The target was a collagen alpha-1(XII) chain-like protein from Clupeocephala, possibly a single domain of it, with the sequence: CKTVVQADIVFLVDESWSVGQTSFSRVKDFISTIISSFQGMAFGTEGVRFGVTVFGDVPRMRIALTDYSSQEEVLRAVRDLPYVGGSRRMGDALQFLVDTVFSPVISRDHTPKIVVMITNGRSDDLVDAAAKAVADNGISLFAV

The starting binder was an antibody Fv with the sequence: VH: QVQLVQSGAEVKKPGSSVKVSCKASGYNITSYLLHWVRQAPGQGLEWMGWISPRNGIPQYNEKFKGRVTITADKSTSTAYMELSSLRSEDTAVYYCARLDYYSGYWGQGTTVTVSS VL: DIQMTQSPSSLSASVGDRVTITCKASQNVDRYLAWYQQKPGKAPKSLISSASRLQSGVPSRFSGSGSGTDFTLTISSLQPEDFATYFCQQDAYIPVTFGQGTKVEIK

Predicted complex (target, then binder):
Amino acid sequence: CKTVVQADIVFLVDESWSVGQTSFSRVKDFISTIISSFQGMAFGTEGVRFGVTVFGDVPRMRIALTDYSSQEEVLRAVRDLPYVGGSRRMGDALQFLVDTVFSPVISRDHTPKIVVMITNGRSDDLVDAAAKAVADNGISLFAV
Amino acid sequence: QVQLVQSGAEVKKPGSSVKVSCKASGYNITSYLLHWVRQAPGQGLEWMGWISPRNGIPQYNEKFKGRVTITADKSTSTAYMELSSLRSEDTAVYYCARLDYYSGYWGQGTTVTVSS
Amino acid sequence: DIQMTQSPSSLSASVGDRVTITCKASQNVDRYLAWYQQKPGKAPKSLISSASRLQSGVPSRFSGSGSGTDFTLTISSLQPEDFATYFCQQDAYIPVTFGQGTKVEIK
Repeated sequence: CKTVVQADIVFLVDESWSVGQTSFSRVKDFISTIISSFQGMAFGTEGVRFGVTVFGDVPRMRIALTDYSSQEEVLRAVRDLPYVGGSRRMGDALQFLVDTVFSPVISRDHTPKIVVMITNGRSDDLVDAAAKAVADNGISLFAV
Repeated sequence: QVQLVQSGAEVKKPGSSVKVSCKASGYNITSYLLHWVRQAPGQGLEWMGWISPRNGIPQYNEKFKGRVTITADKSTSTAYMELSSLRSEDTAVYYCARLDYYSGYWGQGTTVTVSS
Repeated sequence: DIQMTQSPSSLSASVGDRVTITCKASQNVDRYLAWYQQKPGKAPKSLISSASRLQSGVPSRFSGSGSGTDFTLTISSLQPEDFATYFCQQDAYIPVTFGQGTKVEIK
């Protein structure tokens, strides 16, 4: 039997050059550890959904909330995440969560929207308006 | 309905410049990258670069660095690609495209002919 | 730069045939691969995104599969309108790169 709890969890991952390949690999390990802790839970349309969005010069969705319905698939996809580099435009990334990642077509009613932002430095762009948009759309944002 | 409509065909002399426009409609241009891709006669597709219309920051293929300038005007929902110091091998059809995680949309193409 | 190599470069087929086109990336691009169809004198048309996601309005006879370095586009029963050139494209890494194309011709 699998526990059925609906939650939409997105990792927003800094891939700027200041992170570096070694640290980026450690971030992938951290994400994998968190996803593994959901063992015994249903994944996919009726359960937990995981996504990964990276940001540097632009935000890019690497794993959409709708991509996978098993823990193993999500974990494999995390291991294969590419590291591209760039600046650290956090404001653009936050707005992208609202516009694209948690768009109305993707969002599930009565389901927590959780973002774990993983970054090692200051934003290269303004974040205030985008942070407000995130909050206004009921997205819980946690920084590590 | 996403549409990308490009400016018309151009004939240019070597050494000159060309500026191709791409007007987007049916979506919020600031939410997606716009790519520029060209295709020489009888050949495959070659990525020139992209732009984020939200912040106006382009990314270029190193092959074209120094000769290509990609810009966007979000108030008119229009992107531009300018290629300078034209050579005969720049004869190609130039496309703008919105190529995102879920979908891809292409402009109709702009034929640029470089001849003396 | 990631090289995308398609096989075959061209093929001849009859209406109703099953057609398979492969695309090989020079390094791991995960699922970040798209397929396009292009008819002479026309802009490319998006068929598949994310290796296997069929685009709106594209017939179900088209399918994509693969991940990592080896990808396949399949047309299950070739139709007259399917005679075209097909391209793969990766965007896992910059620069974005395309395969050289596969021309599907009438036998």

The site centred on a target strand, R60 to I63, bordered on one side by D67, Y68, A77 and P82 and on the other by R89, D92, Q95 and D99. The light chain engaged the strand and the first side, heavy CDR-H2 reached the second, and CDR-H3 lay over M61 and A64. Binder residues are marked heavy or light, unmarked residues belong to the target, and numbering is sequential along each chain. All structures and binding effects were computational predictions, not experimental measurements. Each mutant was compared with the reference, the best design up to that point.

## Mutant 1: heavy 31 and 33

The substitutions were S to Q at heavy position 31 and L to F at heavy position 33, both in CDR-H1. The serine had grazed D99 and T100, and the leucine had rested on V58. Against the target, this form was predicted to perform far worse than the starting design, which remained the reference. It could not be placed reliably, so no contacts explained the loss, although the larger side chains may have lacked room.

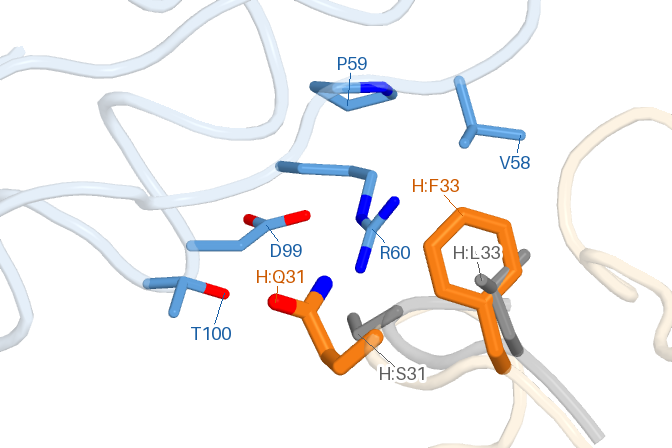
Heavy S31 to Q and L33 to F are overlaid on the reference pose, with old side chains gray, new ones orange, and target residues including V58, D99 and T100 blue. Here and below, any dashes link polar atoms that lie close in one sampled model; the text goes by what most predictions agree on, which may be fewer bonds.

## Mutant 2: light 30 and 92

This mutant combined D to Q at light position 30 (CDR-L1) with A to F at light position 92 (CDR-L3). The aspartate had formed a salt bridge with R76 but lain against the like-charged D80, while the alanine backbone had hydrogen-bonded to R62. Predicted affinity following these substitutions turned out higher, and the mutant became the reference.

In a shifted pose, light Q30 hydrogen-bonded to Y68 and the A77 backbone. Light F92 lay against R62 and P82, its backbone bonding to R60 and R62. Relief of charge repulsion and burial of the new ring could each have contributed.

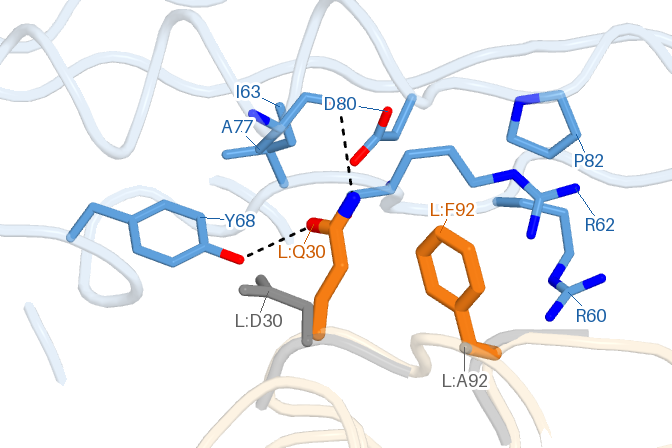
Light D30 to Q and A92 to F are shown near R62, Y68, A77 and P82, with the old binder overlaid on the new pose.

## Mutant 3: heavy 32 and light 92

Y to F at heavy position 32 accompanied F to R at light position 92. The tyrosine had only skimmed D99, whereas the phenylalanine had covered R62 and P82. With the reference as the baseline, the pair sharply lowered predicted affinity and was dropped. No dependable pose emerged. An arginine near R60 and R62 might have been repelled, but its effect was not isolated.

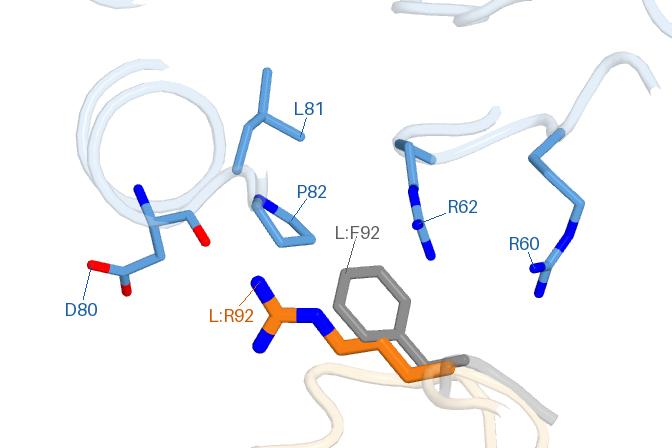
Light F92 to R is overlaid on the reference pose beside R60, R62 and P82.

## Mutant 4: light 32 and 94

The substitutions were Y to N at light position 32 and I to L at light position 94. The tyrosine had lain along M61 and R62, hydrogen-bonding to the backbone from M61 to I63, and the isoleucine had touched R60. With both in place, predicted binding rose, and both entered the reference.

Light N32 made no persistent contact, light L94 scarcely reached R60, and light Q30 lost its bond to Y68. The contacts therefore did not explain the gain.

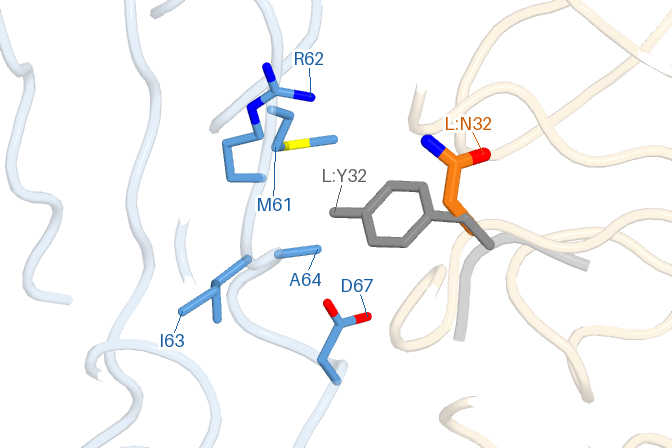
Light Y32 to N is shown beside M61, R62 and I63.

## Mutant 5: heavy 57 and light 93

I to L at heavy position 57 was paired with Y to T at light position 93, replacing residues that had leaned on R89 and P82, respectively. This form was predicted to perform about on a par with the reference, which was retained.

Heavy L57 only brushed D57 and R89, light T93 had no lasting partner, and light F92 lost part of its hold on the strand. Gains elsewhere, including a bond from heavy N55 to the D57 backbone, may have compensated.

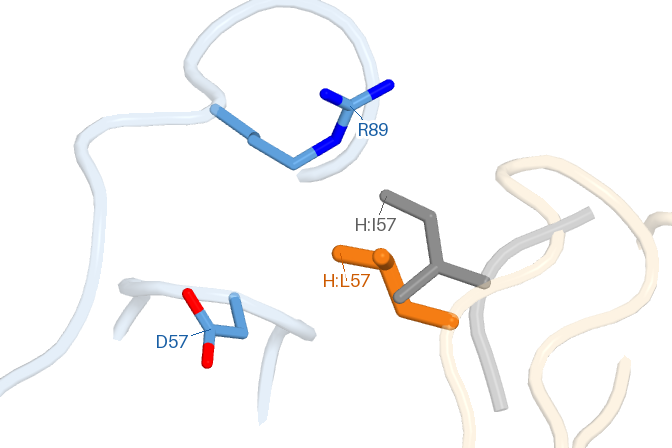
Heavy I57 to L is shown with the target's D57 and R89.

## Mutant 6: heavy 57 and light 94

Here I to R at heavy position 57 came with the reversion L to I at light position 94. The outgoing isoleucine had rested on R89, and the leucine had grazed R60. Computed affinity following these changes turned out higher, making this mutant the reference.

Heavy R57 lay against R89 despite their shared charge, and light I94 remained marginal. Light Q30 regained its bond to Y68, while heavy N55 lost contact with R89. Arginines can stack, and the nearby D57 and D92 may have tempered the repulsion, but neither substitution could be credited alone.

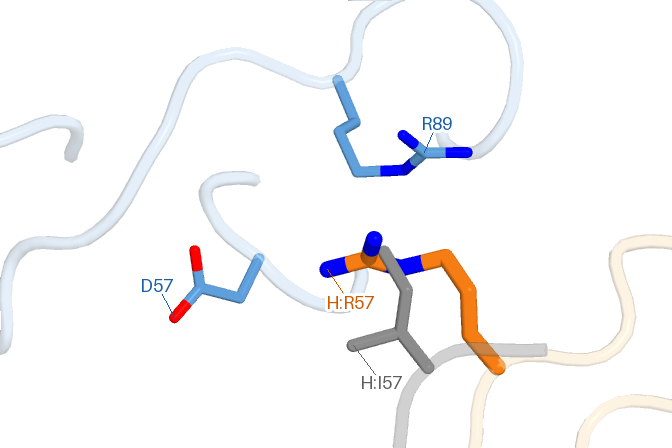
Heavy I57 to R is shown with the target's D57 and R89.

## Mutant 7: light 31 and 91

The substitutions were R to S at light position 31 and D to G at light position 91. The arginine had contacted D67 and Y68 and bonded to the D67 backbone; the aspartate had held R60 through a salt bridge and a backbone hydrogen bond. With these in place, predicted binding fell steeply, and the reference stood.

The binder adopted another pose, with light S31 at Q95 and D99 and light G91 disengaged. The original residues may have helped fix its orientation.

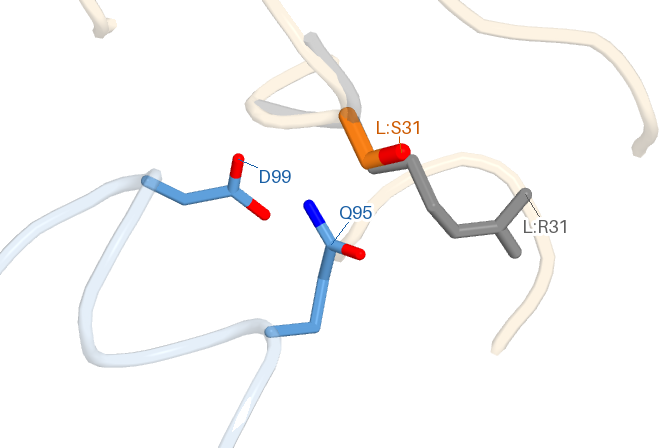
Light R31 to S is shown near Q95 and D99, with the old binder overlaid on the new pose.

## Mutant 8: heavy 55 and light 91

N to L at heavy position 55 replaced a hydrogen-bond partner of D92, and D to W at light position 91 replaced the salt-bridge partner of R60. Against the target, this form was predicted to perform far worse than the reference and was set aside.

The pose changed, bringing heavy L55 to D67 and light W91 to the edge of V105. Both mutants lacking light D91 had thus reoriented, suggesting an anchoring role, though each carried another substitution.

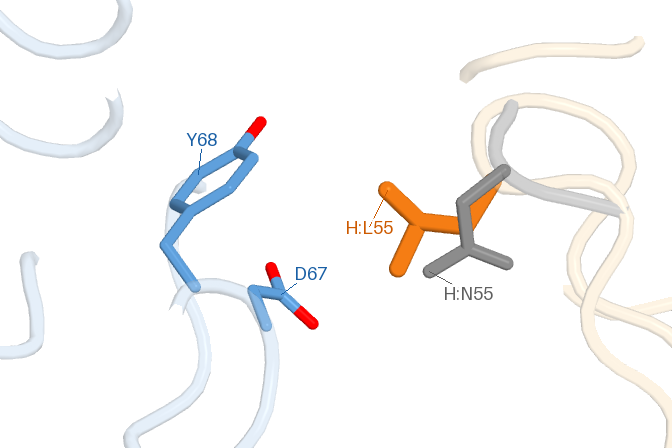
Heavy N55 to L is shown near D67 and Y68, with the old binder overlaid on the new pose.

## Mutant 9: heavy 102 and light 30

Y to H at heavy position 102 (CDR-H3) was combined with Q to V at light position 30. The tyrosine had sat against M61, S103 and I106, and the glutamine had bonded to Y68 and A77. Predicted affinity turned out much lower, and neither was kept. The pose was uncertain; histidine may have been too polar for this patch, and a valine side chain cannot form hydrogen bonds.

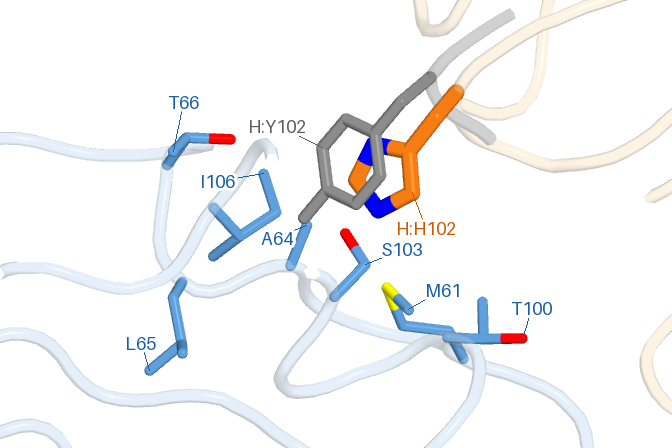
Heavy Y102 to H is shown among M61, S103 and I106.

## Mutant 10: heavy 55 and light 32

N to D at heavy position 55 and N to E at light position 32 replaced amides with acids. The former asparagine had bonded to D92, and the latter now just reached M61. Relative to the reference, the pair lowered modelled affinity and was not retained.

Salt bridges did form in a shifted pose, from heavy D55 to R89 and from light E32 to R60 and R62. However, heavy Y101 lost A64 and D67. That loss, with the cost of desolvating the acids, may have outweighed the new pairings.

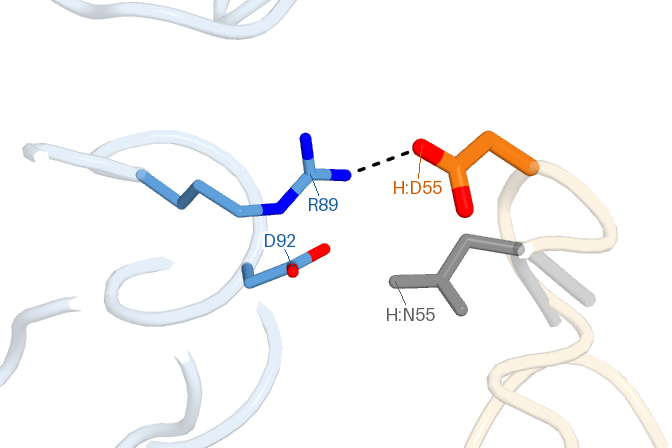
Heavy N55 to D is shown with R89 and D92.

## Mutant 11: heavy 54 and 101

The substitutions were R to K at heavy position 54 and Y to P at heavy position 101. The arginine had paired with D92 and touched Q95; the tyrosine had covered M61 and A64 and hydrogen-bonded to D67. With both in place, predicted binding fell sharply, leaving the reference unchanged. No trustworthy complex was obtained. Proline removed the ring and may have distorted CDR-H3, although the lysine could also have contributed.

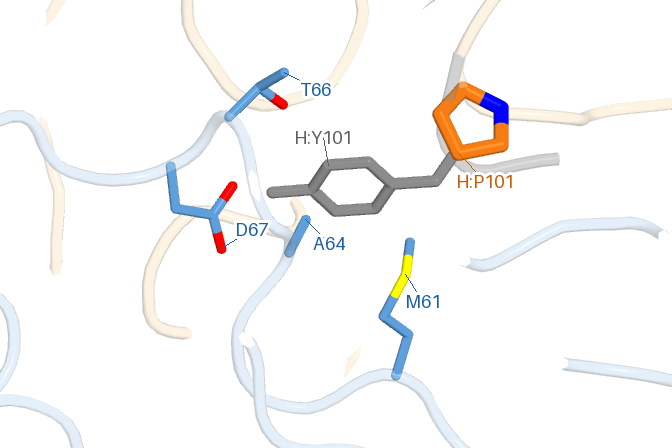
Heavy Y101 to P is overlaid on the reference pose near M61, A64 and D67.

## Mutant 12: heavy 102 and light 31

Y to F at heavy position 102 accompanied R to K at light position 31. The tyrosine had contacted M61, S103 and I106, and the arginine D67 and Y68. This form was predicted to perform roughly as well as the reference, which was kept.

Heavy F102 nestled among M61, A64, T100 and I106, while light K31 stayed on D67 and Y68 without the backbone bond. Preserving the benzene ring and the positive charge appeared to suffice.

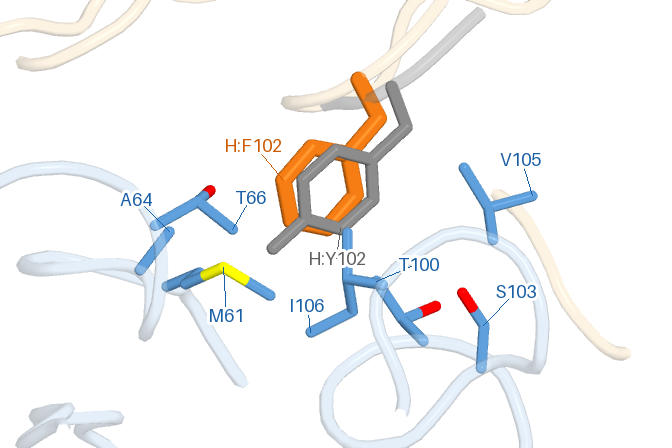
Heavy Y102 to F is shown among M61, A64, T100 and I106.

## Mutant 13: heavy 57 and light 92

R to E at heavy position 57 reversed the charge beside R89, and F to Y at light position 92 added a hydroxyl to the ring on R62 and P82. Predicted affinity following these substitutions turned out far lower, and both were discarded.

In a different pose, heavy E57 found no stable partner and light Y92 lay against D99, S103 and P104. The hydroxyl may have fitted the original site poorly, or the acid may have been repelled by D57 and D92.

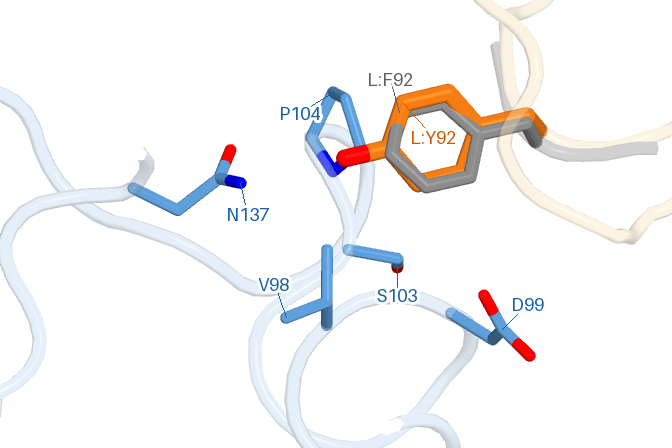
Light F92 to Y is shown near D99, S103 and P104, with the old binder overlaid on the new pose.

## Mutant 14: heavy 32 and 102

The substitutions were Y to W at heavy position 32, which had skimmed D99, and Y to R at heavy position 102, which had met M61, S103 and I106. With the reference as the baseline, they greatly lowered predicted affinity and were not adopted. The pose was unresolved, but a charge beside M61 and I106 was plausibly costly, as was the bulk of tryptophan.

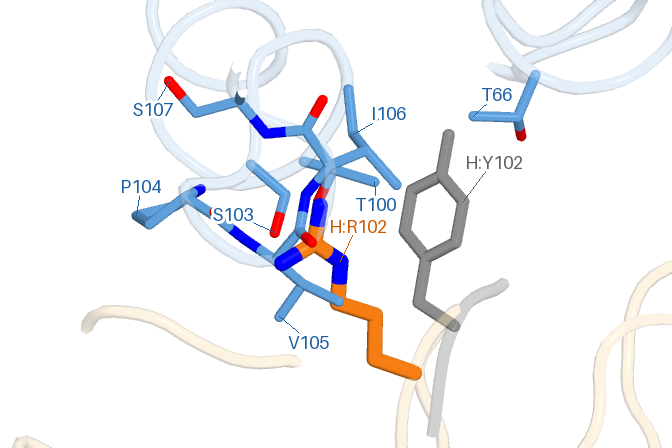
Heavy Y102 to R is overlaid on the reference pose near T100, S103 and I106.

## The resulting design

Mutant 6 was the best overall and was predicted to bind far better than the starting design. It differed by D to Q at light position 30, Y to N at light position 32, A to F at light position 92 and I to R at heavy position 57.

Its sequence was: VH: QVQLVQSGAEVKKPGSSVKVSCKASGYNITSYLLHWVRQAPGQGLEWMGWISPRNGRPQYNEKFKGRVTITADKSTSTAYMELSSLRSEDTAVYYCARLDYYSGYWGQGTTVTVSS VL: DIQMTQSPSSLSASVGDRVTITCKASQNVQRNLAWYQQKPGKAPKSLISSASRLQSGVPSRFSGSGSGTDFTLTISSLQPEDFATYFCQQDFYIPVTFGQGTKVEIK

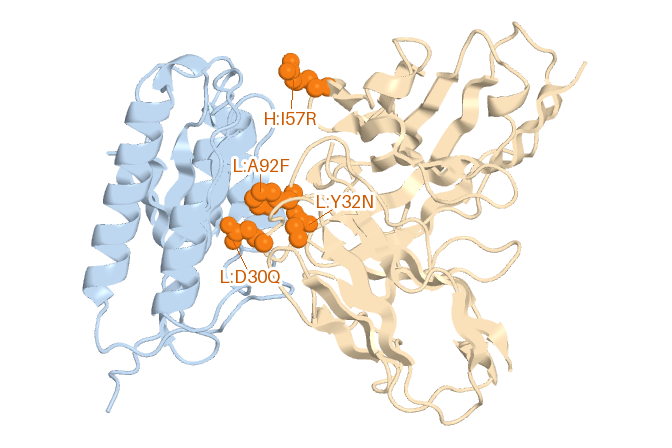
The final complex is shown with the target pale blue, the binder pale orange and side chains that differ from the start as orange spheres.

Because substitutions came in pairs, the preferences of single positions remained inferences. Along the central strand, the predictions favored an acid at light 91 facing R60 and phenylalanine at light 92 over R62 and P82. Nearby they favored neutral amides at light 30 and 32 and a long, basic side chain at light 31 beside D67. In the heavy chain they favored tyrosine at 101 and tyrosine or phenylalanine at 102 around M61, arginine at 54 and asparagine at 55 facing D92, and arginine at 57 against R89. Heavy W50 covered V58 and R60 but was never varied.

The predictions disfavored designs that removed light D91, put arginine or tyrosine at light 92, gave the CDR-H3 tyrosines up for histidine, arginine or proline, or enlarged CDR-H1 side chains. Designs that added acids opposite the target's arginines also fared worse, suggesting that a preserved pose and well-fitted aromatic rings mattered more here than additional charge pairs.